The binder covered a patch on PTS sugar transporter subunit IIA from Amygdalobacter indicium, where hydrophobic side chains from loops, strands and short helices lay among acidic and polar ones. Every structure and change in binding described here came from computer models and their evaluation, not from measurement.

Target sequence: MFKNLLSSLLGKDGEAAQVVLCAPVDGQFVALKDVADPVFSGEMLGKGVAVEPSGDTLVAPAGGKVTQVFPTKHALTMQVKDAELLLHIGIDTVKLQGEGFTALVKTGDQVTKGTPLIKFDKAVLQEHKHPATVMMVICNHNEFKHFEVKDAAQVTAGDTEMVVLRK

Starting binder, a helical miniprotein of 72 residues: MTLREYMAENKEEFEEIFKKKGGKLRIKFASAVLQNPEKDLLKNLKKLKKKHPELKEEVEELIKIVEEYEKQ

The binder met this patch with its first two helices. Each mutant was made from the best design so far and compared with it, and all swaps refer to the binder.

The first mutant was p.Lys11Pro/p.Ser31Glu/p.Leu34His. Lys11 had formed a salt bridge with the target's Glu43, Ser31 had hydrogen-bonded to its Gln68, and Leu34 had nestled against its Phe40, Leu45, Leu86 and His88. The modelled interaction became much weaker. Glu31 kept the hydrogen bond, but Pro11 lost contact and His34 reached only Phe40. A polar ring probably suited that greasy pocket poorly, and proline may have disturbed helix 1.

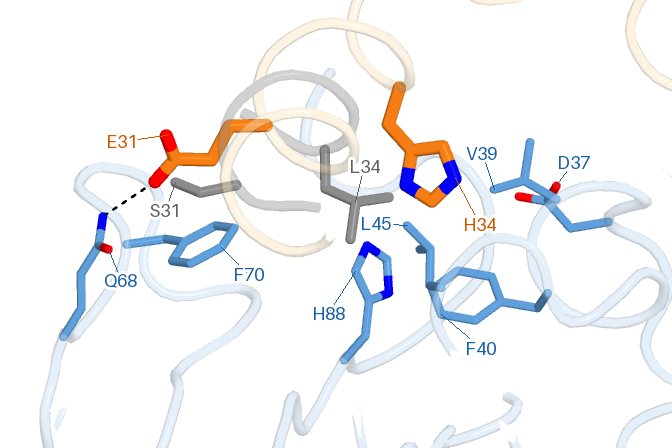
Swaps p.Leu34His/p.Ser31Glu near the target's Phe40, Leu45 and Gln68, with old side chains gray, new ones orange and target residues blue. Each close-up shows one of several predicted models, with close polar atoms joined by dashes; the description keeps to bonds found in a majority of the models.

In p.Arg4Trp/p.Ser31Leu/p.Leu34Ser, the same two helix 2 positions changed along with Arg4, which had paired with the target's Asp37. This weakened the modelled interaction. Trp4 lay on the target's Pro38 and Val39 without a salt bridge, Leu31 could not hydrogen-bond, and Ser34 touched only the target's Val94, probably being too small to fill the pocket.

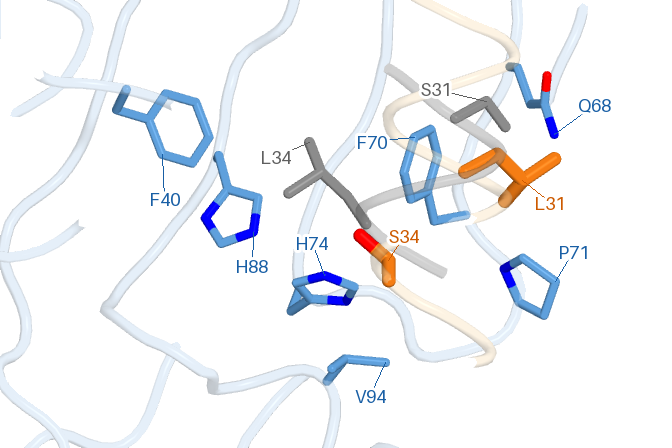
Swaps p.Leu34Ser/p.Ser31Leu with the target's Phe40, Phe70 and Val94.

Next, p.Arg4His/p.Met7Leu replaced that same arginine and a methionine that had only grazed the target's Val39 and Met44. The modelled interaction grew stronger, and both swaps were carried forward. His4 hydrogen-bonded to the target's Asp37 while resting against Pro38 and Val39, and Leu7 settled on Met44. Together they probably seated helix 1 more snugly.

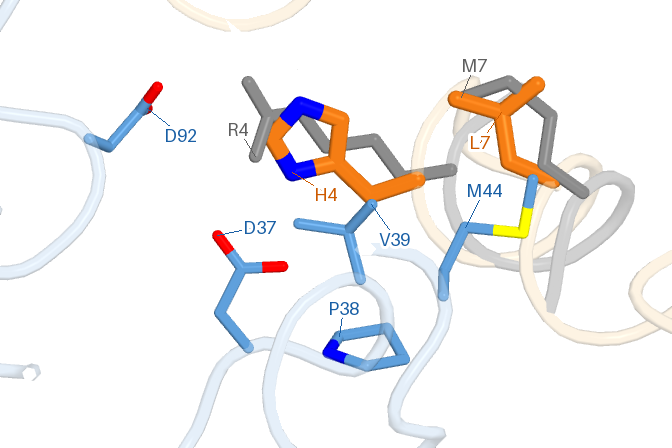
Swaps p.Arg4His/p.Met7Leu with the target's Asp37, Pro38, Val39 and Met44.

Mutant p.Gly23Asn/p.Arg26Tyr altered helix 2. The backbone of Gly23 had bonded to the target's Glu143, while Arg26 had lain against its Leu45 and hydrogen-bonded to its Cys139 backbone. A much weaker modelled interaction followed. Asn23 still bonded to Glu143, but Tyr26 merely touched Cys139. The lost contacts at position 26 may have mattered, as may crowding where glycine had been.

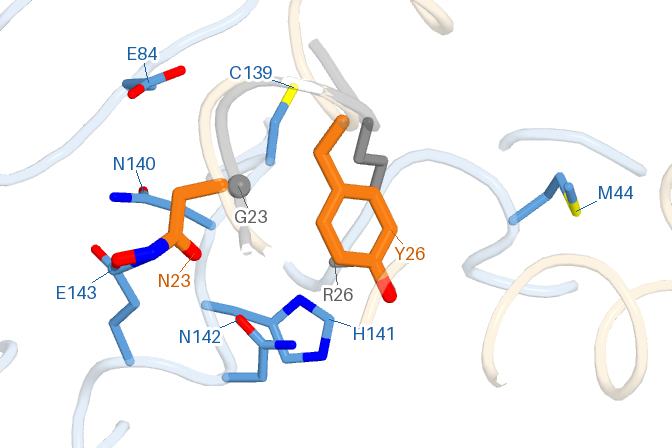
Swaps p.Arg26Tyr/p.Gly23Asn with the target's Cys139, Asn140 and Glu143.

Before p.Glu5Asn/p.Leu7Asn/p.Lys24Arg, the three original residues had respectively touched the target's Pro38, leaned on its Met44 and brushed its Glu84. The modelled interaction came out weaker. Neither asparagine held a steady contact, and Arg24 remained marginal. Thinner hydrophobic packing along helix 1 was a likely cause.

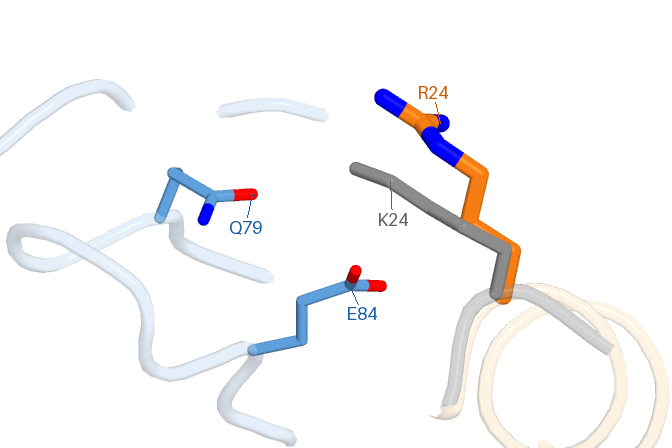
Swap p.Lys24Arg with the target's Gln79 and Glu84.

Mutant p.Glu5Val/p.Gly23Asn/p.Arg26Tyr combined the earlier helix 2 pair with a swap of Glu5, the neighbour of the target's Pro38. The modelled interaction weakened sharply. No reliable binding arrangement emerged, so there were no contacts to interpret, though the shared pair was the natural suspect.

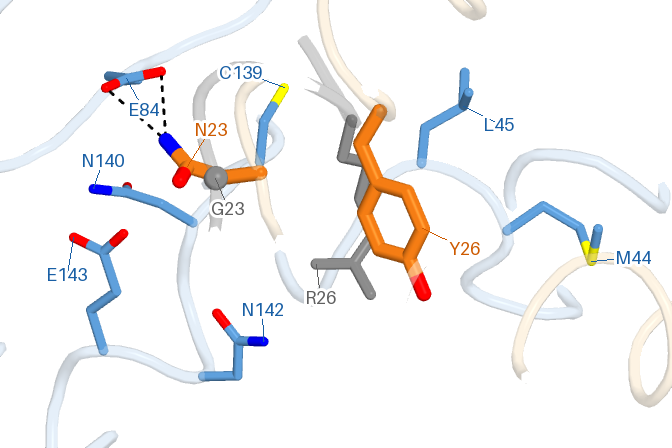
Swaps p.Arg26Tyr/p.Gly23Asn with the target's Leu45, Cys139 and Glu143.

With p.His4Leu/p.Lys11Arg/p.Arg26Ala, the residues replaced had bonded respectively to the target's Asp37, its Glu43 and Gly42 backbone, and its Cys139 backbone. Here the modelled interaction was far weaker. All three new residues touched the target, but none retained those polar bonds, suggesting that packing alone could not replace them.

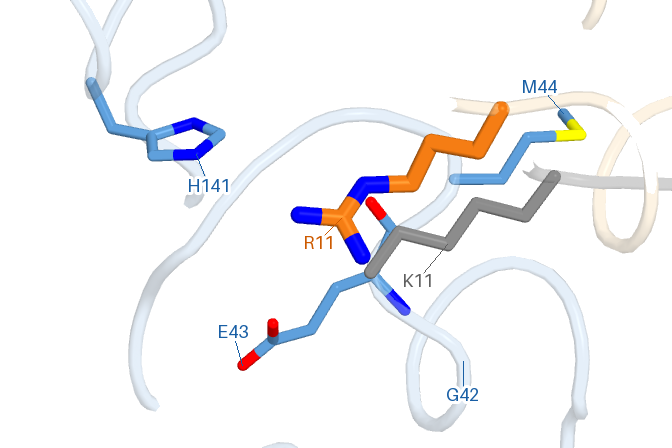
Swap p.Lys11Arg with the target's Gly42, Glu43 and Met44.

The swaps p.Ser31Ile/p.Gln35Glu involved the serine bonded to the target's Gln68 and a glutamine lying on its Phe70 and Pro71. The modelled interaction hardly changed, and neither was kept. Glu35 preserved the glutamine's contacts, while Ile31 spread over the target's Gln68, Phe70 and Thr77, perhaps offsetting the lost hydrogen bond.

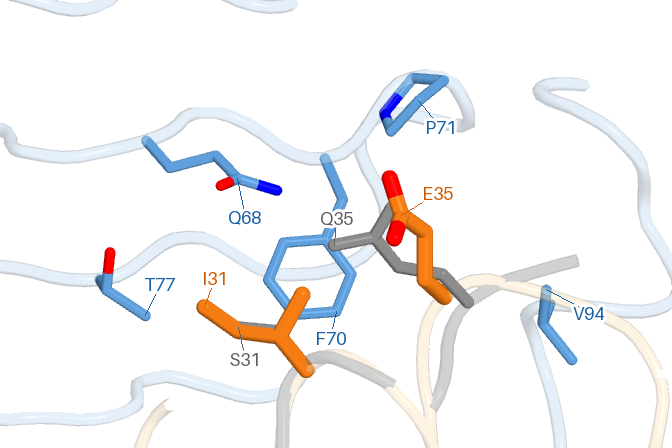
Swaps p.Gln35Glu/p.Ser31Ile with the target's Gln68, Phe70, Pro71 and Thr77.

In p.Arg26His/p.Ser31Arg, the outgoing residues had hydrogen-bonded to the target's Cys139 backbone and Gln68. The modelled interaction stayed about level, so the best design so far stood. Unlike tyrosine or alanine, His26 kept both the backbone bond and the contact with the target's Leu45, suggesting that these mattered more than a positive charge. Arg31 bonded to the target's Thr67, Gln68 and Thr77 without evident net benefit.

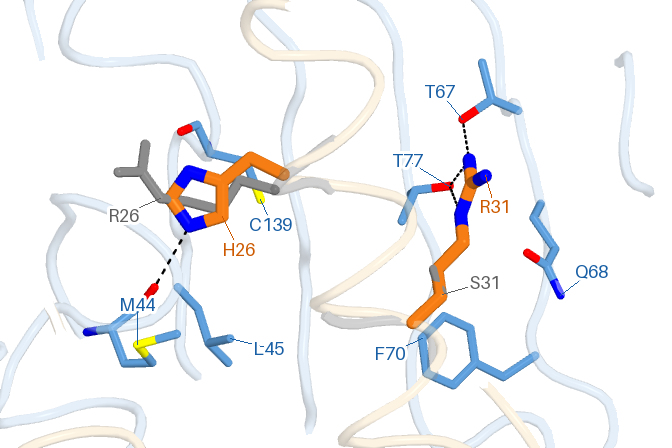
Swaps p.Arg26His/p.Ser31Arg with the target's Leu45, Cys139, Gln68 and Thr77.

Then came p.Ile27Leu/p.Gln35Glu/p.Asn36Val. Ile27 had sat against the target's Thr77, Glu84 and Cys139, Gln35 against its Phe70 and Pro71, and Asn36 just within reach of its Val94. The modelled interaction strengthened, and all three swaps joined the best design so far. Leu27 retained Thr77 and Cys139, Val36 stayed peripheral, and Glu35 took over the Gln68 hydrogen bond from the binder's Ser31, while its Lys11 lost the salt bridge. Helix 2 may have fitted better, but no single swap could be credited, and Glu35 had brought no gain alongside Ile31.

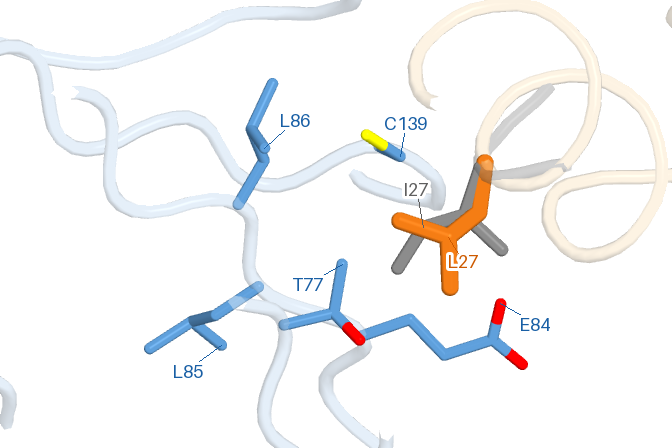
Swap p.Ile27Leu with the target's Thr77, Glu84 and Cys139.

Mutant p.Lys20Arg/p.Lys50Arg/p.Leu62Phe changed three residues with no lasting hold on the target. The modelled interaction turned much weaker. The binder sat differently, with Arg20 forming a salt bridge to the target's Glu84. That pairing, or altered packing within the binder, may have favored a poorer arrangement.

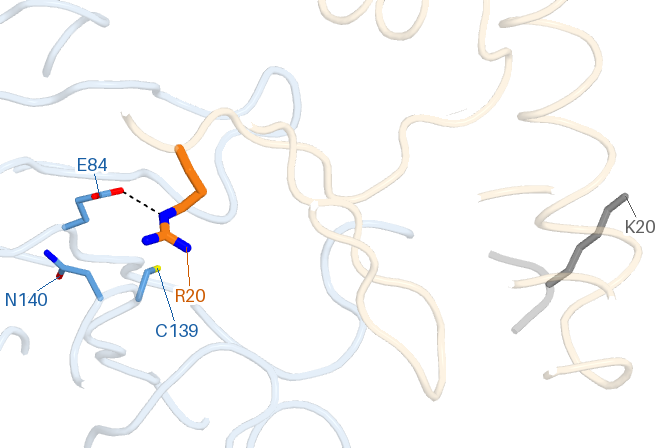
Swap p.Lys20Arg with the target's Glu84, Cys139 and Asn140, the old binder overlaid on the new pose.

Of the residues replaced in p.Lys19Ala/p.Ser31Ile/p.Leu41Phe, only Ser31 had steadily touched the target, at Phe70. The modelled interaction was essentially unchanged, and the mutant was set aside. Ile31 again added the target's Gln68 and Thr77, apparently to little effect, while the other two stayed clear of the interface.

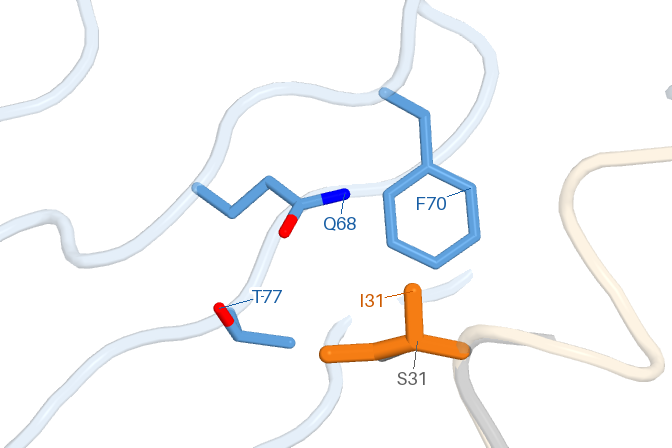
Swap p.Ser31Ile with the target's Gln68, Phe70 and Thr77.

In p.His4Arg/p.Lys24Glu/p.Ala32Leu, His4 had bonded to the target's Asp37 and the Lys24 backbone to its Glu84, while Ala32 had made no steady contact. The result was a far weaker modelled interaction. Arg4 regained its salt bridge and Glu24 kept the backbone bond, but the binder's Ser31 lost the target's Phe70 and its Glu35 lost the bond to Gln68. Repulsion between Glu24 and the target's Glu84 may have unsettled helix 2.

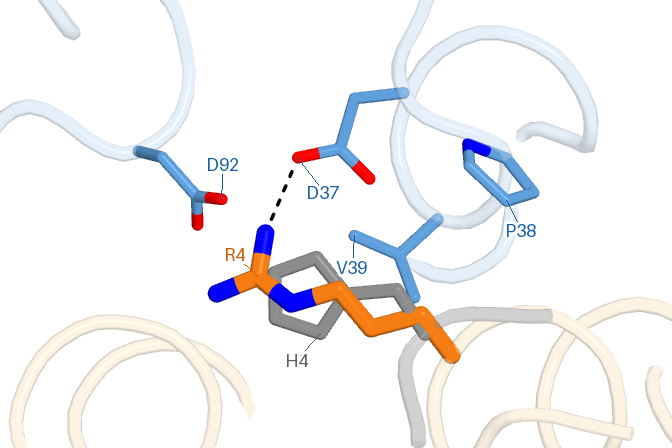
Swap p.His4Arg with the target's Asp37, Pro38 and Val39.

Mutant p.Ser31Ile/p.Glu38Ala replaced the serine on the target's Phe70 and a helix 3 glutamate outside the interface. The modelled interaction held roughly steady, and neither swap was adopted. Ile31 made its familiar three contacts and Ala38 made none, suggesting that both positions had some latitude.

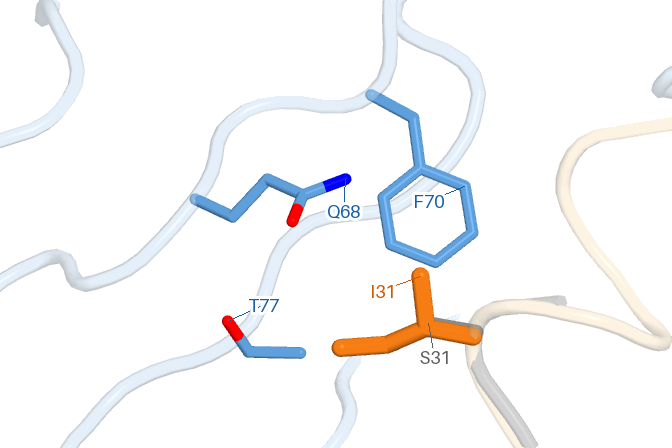
Swap p.Ser31Ile beside the target's Gln68, Phe70 and Thr77.

Neither residue replaced in p.Glu13Arg/p.Lys56Ala, in helices 1 and 4, had maintained contact with the target. The modelled interaction weakened greatly, and the binder could not be placed with confidence. Contacts offered no explanation, although the swaps might have disturbed the binder's own fold.

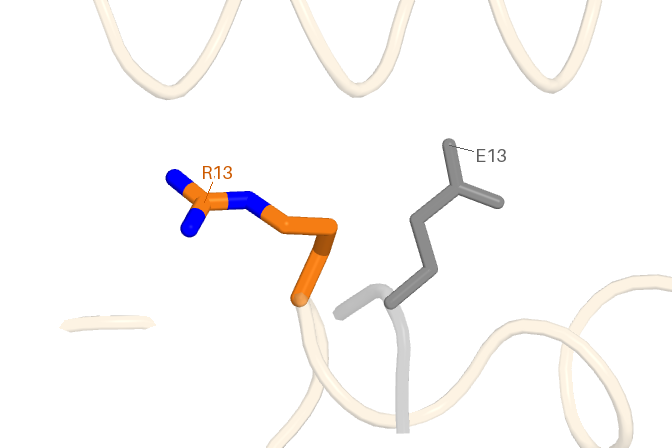
Swap p.Glu13Arg overlaid on the earlier design's pose, with no target residue close enough to draw.

Mutant p.Ser31Ile/p.His52Glu changed the serine against the target's Phe70 and a loop histidine without steady target contact. No appreciable change in the modelled interaction resulted, so neither swap was retained. Glu52 stayed off the target and Ile31 again covered its Gln68, Phe70 and Thr77, so broader packing there seemed to add little.

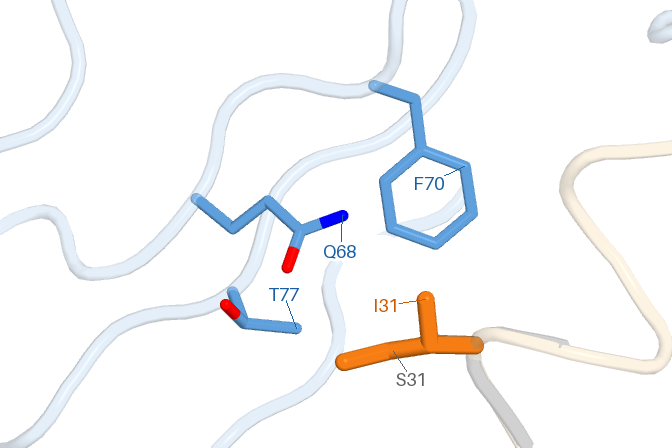
Swap p.Ser31Ile against the target's Gln68, Phe70 and Thr77.

The best design overall was p.Arg4His/p.Met7Leu/p.Ile27Leu/p.Gln35Glu/p.Asn36Val. Its interface was predicted with confidence, and its modelled interaction was much stronger than that of the starting binder.

Final sequence: MTLHEYLAENKEEFEEIFKKKGGKLRLKFASAVLEVPEKDLLKNLKKLKKKHPELKEEVEELIKIVEEYEKQ

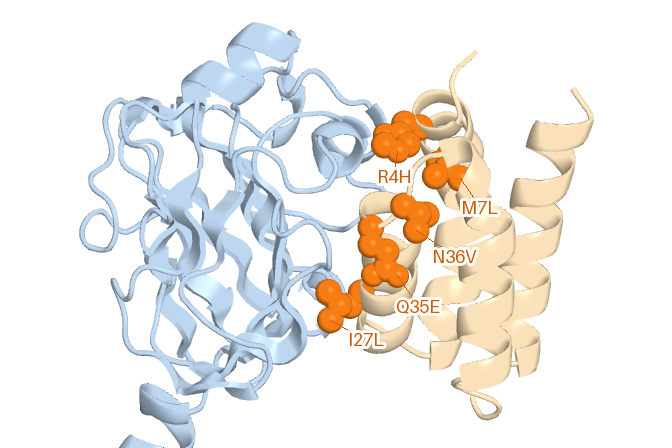
The final complex, with the target pale blue, the binder pale orange and side chains differing from the start as orange spheres.

Although swaps were always tested in groups, the predictions favored a hydrophobic centre edged with hydrogen bonds. On helix 1, that meant His4 bonding to the target's Asp37, Leu7 near its Val39 and Met44, Lys11 reaching its Gly42 backbone, and phenylalanines at 14 and 18 covering Met44. On helix 2, it meant Leu34 in the target's pocket of Phe40, Leu45, Leu86 and His88, Leu27 against its Thr77 and Cys139, and Glu35 bonding to its Gln68. Position 26 appeared to need a donor, arginine or histidine, able to reach the target's Cys139 backbone while lying on Leu45, whereas position 31 accepted serine, isoleucine or arginine.

The predictions disfavored mutants with polar residues at 7 or 34, proline or arginine at 11, asparagine at 23, tyrosine or alanine at 26, or an acid at 24 beside the target's Glu84. They also cautioned against assuming that an extra salt bridge would help, or that residues outside the interface were free to change.